Mutating a helical minibinder against a putative arsenate reductase

The target is a putative arsenate reductase (nitrogenase-associated protein) from Bradyrhizobium, or possibly one domain of it: MTTVVFYEKPGCGTNARQKLMLERAGHTVTAKSLLAEPWTGERLRTFFADMPVPAWFNPASPRVKSGEIKPETIGAVAAIDLMLEDPLLIRRPLIEADGQRCAGFEREPVPSLLGRRDLDDVQGCTRPDSSTSCPEPH

The starting binder is a 63-residue miniprotein: NPDDEEEIGLYLRALAELVAAGGSPETRAAIERPARRIETLLRRSPSRRAARRLRRLLRRFRQ

Co-folded model of the target and the binder:
């Protein structure tokens, strides 16, 4: 149905399964290496939308787990500089589809892309009524 | 450090892809980042093989 650009860590099994889910939902996936992309800070930042800065980081990164990098202490400009130098710090995957961008497989547009394949196009998605634990895409 | 060894390998592969992609100004600017990251990791986790690979890739790029 649409083309999804998927920025991955090469060799990551989780990213491979995520790509398969998108393909099975009927989308064409164009995979790119997160590490080999010639990012600019401006372009990279567009994937984070209104996410708080700590959410931009990959919590499984050794530098984050060890406490070398403490995302809650880092401002937006410094975070981008760190990630341009070391893209393994970036929350994965970065996704672009239909003019929408996100960081993390749980964030829009990913649920909608997966749900469209399952084809319950009834009025509105079934909404979680409480405050969502995920920020809304904006 | 096995995490460092894995990261060095990933960044060497990324550097090789950038060098092969050729000489746009944007790509040239982007090559310096994985190179610096590899050098930082090599100070902590030395590897003669990785250091030699890095030098070869940078030589191809700078020619």
């Amino acid at each position: 149905m649409t083309t999804v650009v998927f920025y991955e860590k090469p060799g990551c099994g989780t990213n491979a399964r995520q790509k398969l889910m998108l393909e099975r939902a009927g989308h064409t996936v164009t995979a790119k290496s997160l590490l080999a992309e010639p990012w600019t800070g401006e372009r990279l930042r567009t994937f984070f939308a209104d996410m708080p800065v700590p959410a931009w980081f990959n919590p499984a990164s050794p530098r984050v787990k060890s406490g070398e990098i403490k995302p809650e202490t880092i401002g937006a400009v410094a975070a981008i500089d760190l990630m341009l130098e070391d893209p393994l710090l970036i929350r994965r995957p970065l996704i672009e589809a239909d003019g929408q961008r996100c960081a993390g497989f749980e964030r829009e547009p990913v649920p909608s892309l997966l749900g469209r394949r399952d084809l319950d196009d009834v009025q509105g998605c079934t909404r979680p009524d409480s405050s969502t634990s995920c920020p809304e895409p904006h | 450090n096995p995490d460092d060894e894995e990261e060095i390998g990933l960044y060497l592969r990324a550097l090789a892809e950038l060098v092969a992609a050729g000489g746009s100004p944007e790509t040239r600017a982007a090559i310096e980042r994985p190179a610096r990251r590899i050098e930082t990791l090599l100070r902590r986790s030395p590897s003669r093989r990785a250091a030699r690979r890095l030098r070869r890739l940078l030589r191809r790029f700078r020619q």

Every structure and every verdict on binding here comes from prediction, and none has been measured.

The binder meets the target with two of its three helices. Helix 1 lays L10, Y11, A14, E17 and L18 across a patch formed by target L35, A36, P87 and L88, and Y11 also hydrogen-bonds to target D86 and the backbone of L88. Near the start of that helix, binder D3 touches target P62 and binder E6 pairs with target K9. Helix 2 rests E26 and A30 on target P38, then presents R33, R36 and R37 to the target's acidic stretch of L84, E85 and D86. Each round mutates the running best, which at first is the starting design.

1. L10M replaces a helix 1 leucine that lies against target L88. The modelled interaction gets much weaker. Methionine still reaches L88 and also touches target K9, so a simple loss of contact does not explain the result. Perhaps the branched leucine fits this spot in a way that the longer, more flexible methionine cannot, although both are hydrophobic. The leucine stays.

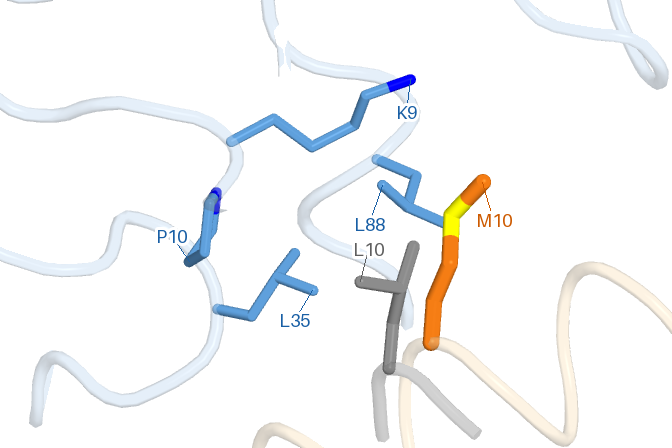
L10M, with the old binder side chain in gray, the new one in orange, and target K9, P10, L35 and L88 in blue. These views use one predicted model apiece and draw its polar contacts as dashes; a bond that most other predictions lack is treated as absent in the text.

2. R33Y changes a helix 2 arginine that hydrogen-bonds to the backbone of target W39 and leans on target L84. This is a far poorer predicted binder and is dropped. The variant cannot be placed reliably on the target, so there are no new contacts to read. A likely reason is that a stiff, neutral ring cannot reproduce the reach and hydrogen bonding of arginine.

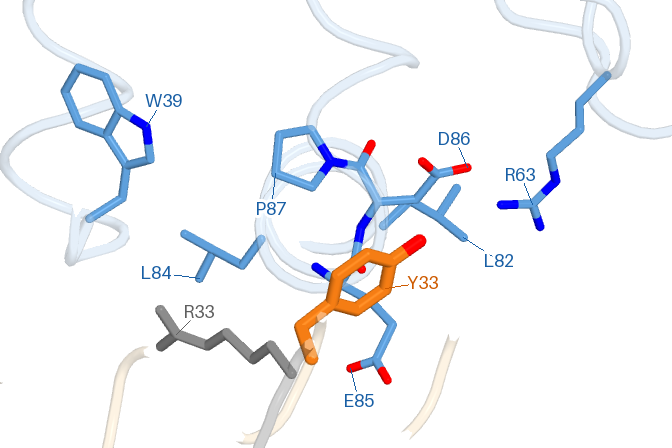
R33Y laid onto the earlier design's pose, with target residues including W39, L84, E85 and D86.

3. L10D puts an acid in place of the leucine that contacts target L88. The mutation is predicted to diminish binding, and the starting design stands. The aspartate forms a salt bridge with target K9 but no longer touches L88. An ion pair at a protein surface competes with water, and this one probably does not repay the lost hydrophobic contact.

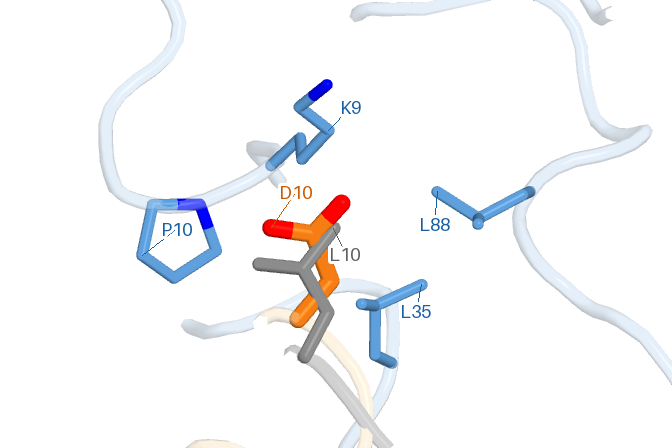
L10D beside target K9, P10, L35 and L88.

4. T27V alters a helix 2 threonine that has no consistent contact with the target. The modelled interaction gets stronger, and this variant becomes the running best. Valine has nearly the same shape, with a methyl in place of the hydroxyl, and it just grazes target P38. A less polar surface may suit the neighbouring proline ring, though so light a contact is thin evidence.

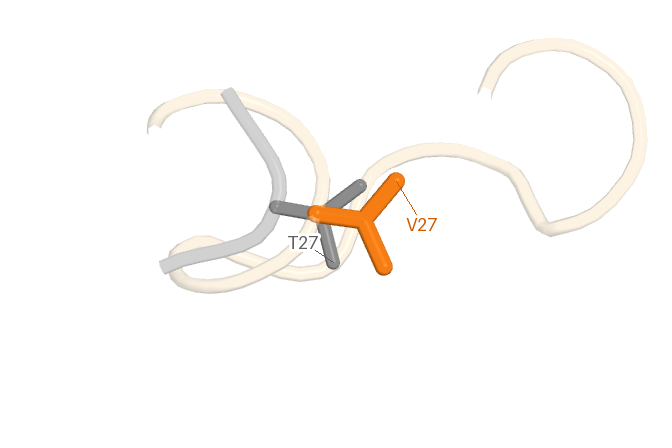
T27V on the binder, with no target residue close enough to draw.

5. R60E reverses a charge on helix 3, where the arginine has no regular partner on the target. Predicted binding is about the same, so the mutation is not taken up. The glutamate finds no partner either, as one would expect for a position outside the interface.

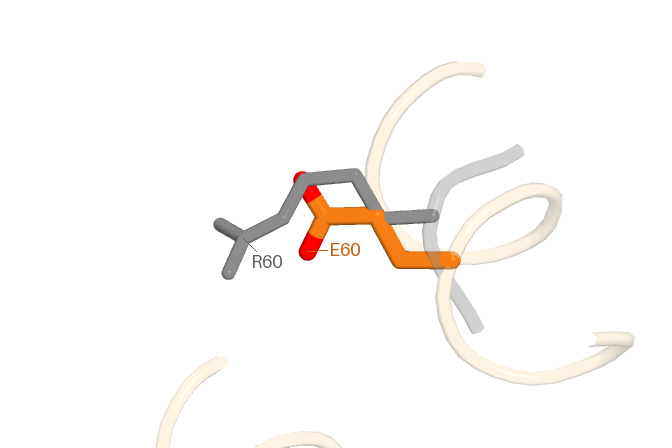
R60E on the binder, with no target residue in drawing range.

6. L10V/R36Y changes both contact helices. In the running best, binder L10 touches target K9 and L88, and binder R36 forms a salt bridge with target E85. The pair is expected to hurt badly and is discarded. The valine contacts target L35 instead, while the tyrosine lies against E85 with no charge to offer it. Binder Y11 also loses its contact with target L35, and binder R33 its hydrogen bond to target W39. The disturbance seems to spread across the interface, and its cause cannot be assigned to either mutation alone.

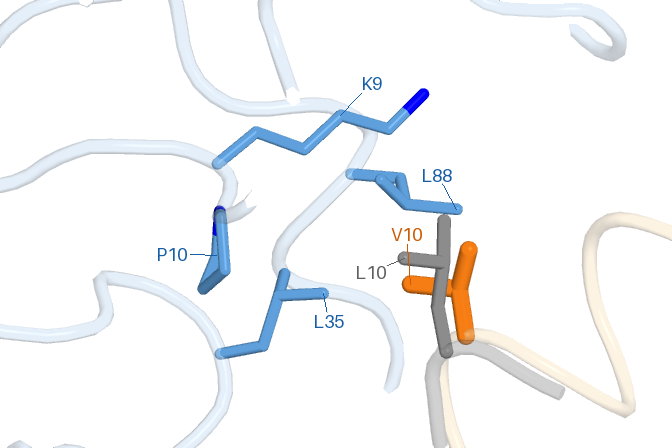
L10V with target K9, P10, L35 and L88.

7. E5Q removes the charge from a helix 1 glutamate that does not steadily engage the target. The result is a poorer predicted binder, leaving the running best unchanged. Glutamine does not engage the target either, so the contacts offer no explanation. Acidic residues often stabilize the first turns of a helix, which could matter here, but that is a guess.

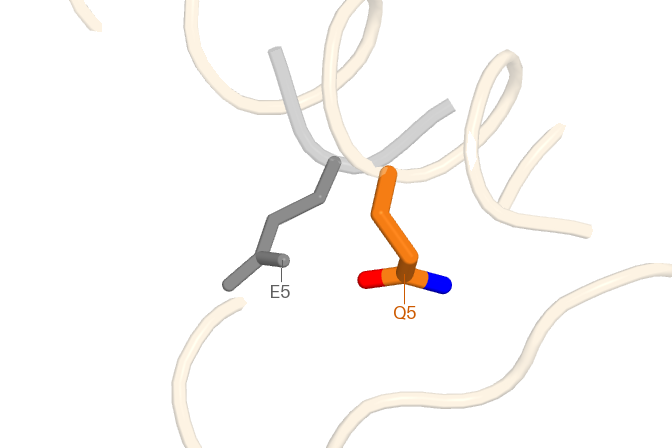
E5Q on the binder, with no target residue near enough to show.

8. L10K/R36K puts lysines in place of the leucine that touches target K9 and L88 and the arginine that pairs with target E85. Predicted binding falls sharply, and neither is kept. No trustworthy bound arrangement emerges. Lysine preserves the charge at binder position 36, whereas at position 10 it would bring a positive charge near target K9 and a nonpolar patch. That makes L10K the likelier culprit, although this round does not separate the two.

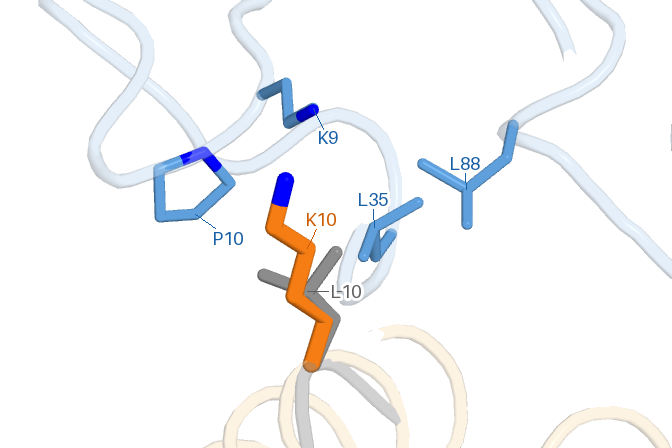
L10K laid onto the earlier design's pose, with target K9, P10, L35 and L88.

9. E17S shortens a helix 1 glutamate that rests against target A36. The modelled interaction gets weaker, so the glutamate stays. Serine only brushes A36. Since alanine has no charge to pair with, the glutamate probably contributes through its methylene groups, and serine is also less inclined to form a helix.

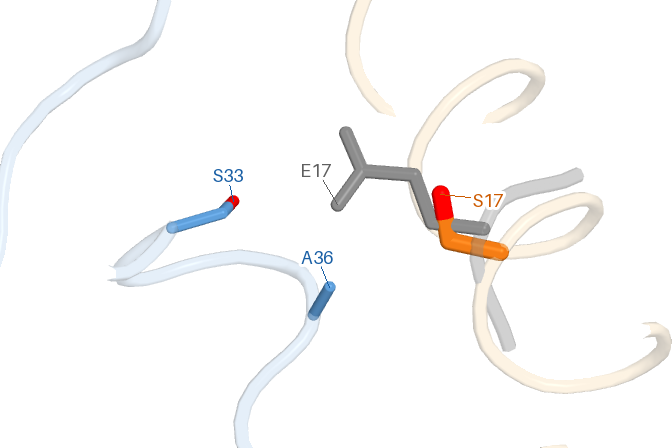
E17S next to target S33 and A36.

10. E5R/L18A combines a charge reversal at binder E5, which has no settled target contact, with truncation of binder L18, which touches target A36. Together they are predicted to diminish binding greatly and are rejected. Neither new residue holds a contact with the target. On helix 2, binder R33 loses its hydrogen bond to target W39 and binder R36 its salt bridge to target E85. Removing the leucine may let the binder shift, but position 5 was sensitive in round 7 and could share the blame.

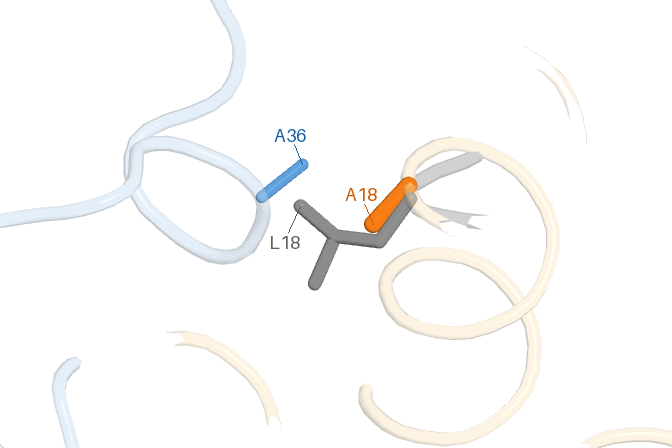
L18A next to target A36.

11. L10D/E17K replaces the leucine lying against target K9 and L88 and the glutamate lying against target A36. This is a much poorer predicted binder, and the running best holds. As in round 3, the aspartate pairs with K9 and gives up L88, while the new lysine maintains contact with A36. The drop is larger than for L10D alone, which suggests an added cost from E17K, though the two rounds start from different designs.

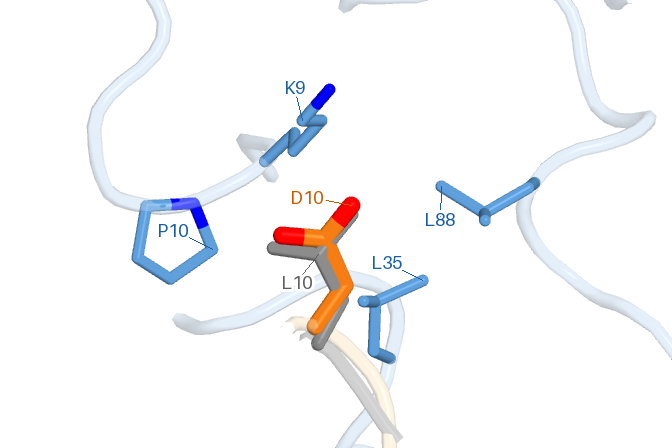
L10D among target K9, P10, L35 and L88.

12. R53E reverses the charge of a helix 3 arginine that makes no lasting contact with the target. The modelled interaction is essentially unchanged, and the arginine is retained. The glutamate also stays clear of the target, which fits the idea from round 5 that helix 3 has little direct part in the interface.

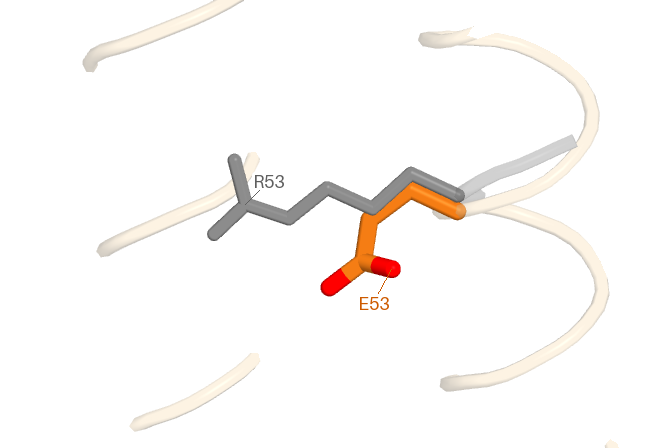
R53E on the binder, with no target residue close enough to appear.

13. E39R/S45T changes a glutamate in binder helix 2 and a serine in the following loop, neither in steady contact with the target. The pair is predicted to boost binding, and both join T27V in the running best. The new residues make no steady contacts either, so the interface does not explain the gain. Extra positive charge might complement the target's acidic stretch from a distance, or the threonine might settle the loop, but neither effect is isolated.

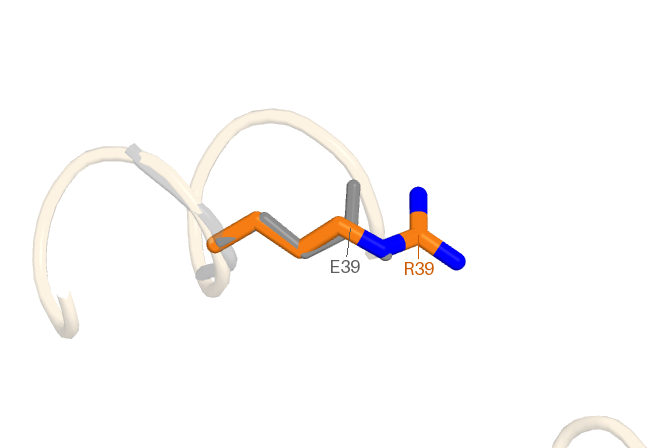
E39R on the binder, with no target residue within drawing distance.

14. E7F puts an aromatic ring in place of a helix 1 glutamate that touches target L88 and sits near the like charge of target D86. The mutation is expected to hurt and is not kept. The binder adopts a different pose, with the phenylalanine against target M21, F105, L114 and R116. An exposed hydrophobic ring may favor another surface altogether, so removing an apparent charge repulsion this way need not improve the original fit.

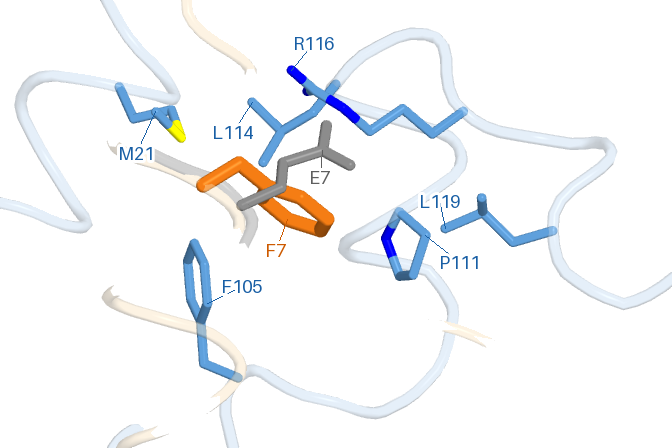
E7F with the old binder laid onto the variant's pose, showing target residues including M21, F105, L114 and R116.

15. E5Q/R13E alters binder E5, which lacks a regular target contact, and binder R13, which grazes target P10. Predicted binding stays about level, and the running best is unchanged. Neither new side chain has a steady partner. Because E5Q alone was unfavorable in round 7, R13E may be compensating, or the cost of E5Q may depend on the design it is made in.

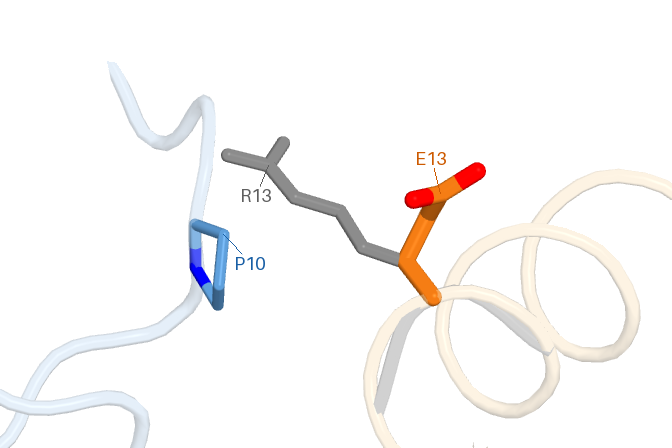
R13E near target P10.

16. L10A/E26D shortens binder L10, which lies on target L88, and binder E26, which lies on target P38. The modelled interaction gets weaker, and both mutations are set aside. The alanine loses L88 and only skims target L35, while the aspartate hardly reaches P38. Both contacts thin out, so either could account for the loss.

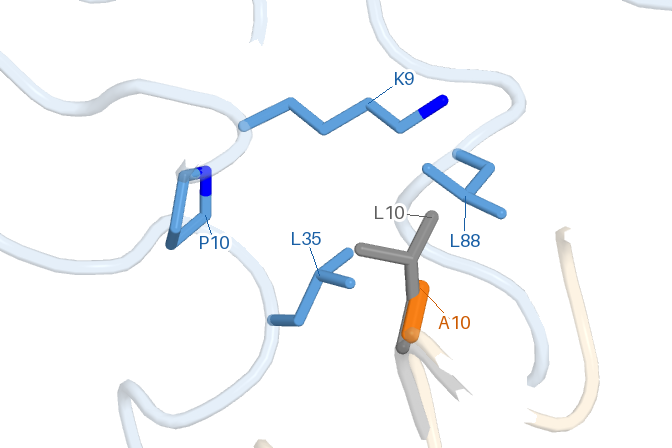
L10A alongside target K9, P10, L35 and L88.

17. P34A/R60E replaces a proline within binder helix 2 and an arginine on helix 3, neither of which consistently touches the target. The variant is a better predicted binder and becomes the running best. The new residues make no steady contacts themselves, but helix 2 adjusts. Binder V27 now sits against target P38 while binder E26 leaves it, and binder R33 gains a hydrogen bond to the backbone of target L84 and a contact with target E85. Proline lacks the amide hydrogen that a regular helix needs, so alanine plausibly lets this helix seat better. The neutral result for R60E in round 5 also points to P34A, although it comes from an earlier design.

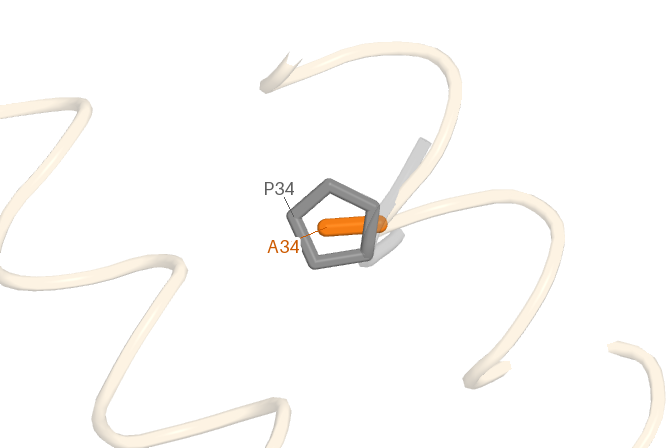
P34A on the binder, with no target residue near enough to draw.

18. R33K/R37L changes two helix 2 arginines. Binder R33 hydrogen-bonds to the backbones of target W39 and L84 and touches L84 and E85. Binder R37 forms a salt bridge with target D86 while lying against the like-charged target R63. The pair is predicted to diminish binding severely and is dropped. Lysine still touches L84 and E85 but makes neither hydrogen bond, and leucine touches D86 without the salt bridge. Arginine's guanidinium group can serve several acceptors at once, and losing these polar bonds probably outweighs any relief of repulsion from R63. How the loss divides between the mutations is unknown.

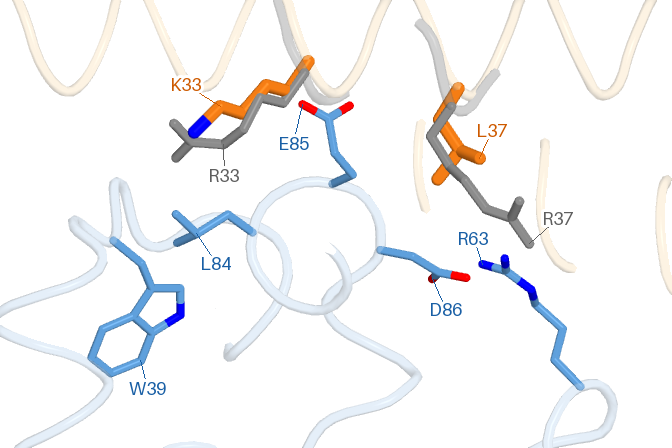
R33K/R37L with target W39, R63, L84, E85 and D86.

The best design overall comes from round 17 and carries T27V/P34A/E39R/S45T/R60E: NPDDEEEIGLYLRALAELVAAGGSPEVRAAIERAARRIRTLLRRTPSRRAARRLRRLLREFRQ

It is a far better predicted binder than the starting design, and its interface is modelled with confidence.

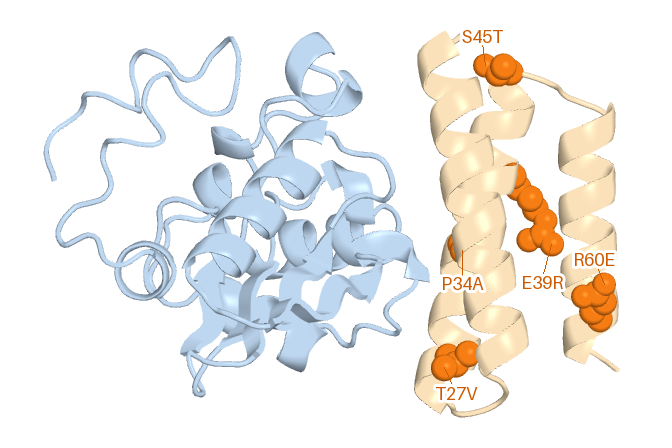
The whole final complex, with the target in pale blue, the binder in pale orange, and the side chains that differ from the start as orange spheres.

Against this target, the predictions favor one helix covering the nonpolar patch at target L35, A36 and L88, and another bringing arginines to target L84, E85 and D86. On helix 1, they favor leucine at position 10, where every replacement tried, alone or paired, fares worse. They also favor glutamate over serine at 17 and, less certainly, leucine at 18, both reaching target A36. Binder Y11 and A14 sit centrally and binder E6 pairs with target K9, but their importance is inferred from the structure alone.

On helix 2, the predictions favor arginine at 33 for its hydrogen bonds to the target backbone. Arginines at 36 and 37 supply salt bridges to target E85 and D86, though both are tested only in double mutants. Valine suits position 27 beside target P38, alanine appears preferable to proline at 34, and binder R39 and T45 are favored as a pair. Charge reversal at binder position 53 or 60 makes little predicted difference on its own. The changes to avoid are charging or reshaping position 10, shortening the side chains that reach target A36, placing a large aromatic at position 7, and giving up the polar bonds of the interface arginines.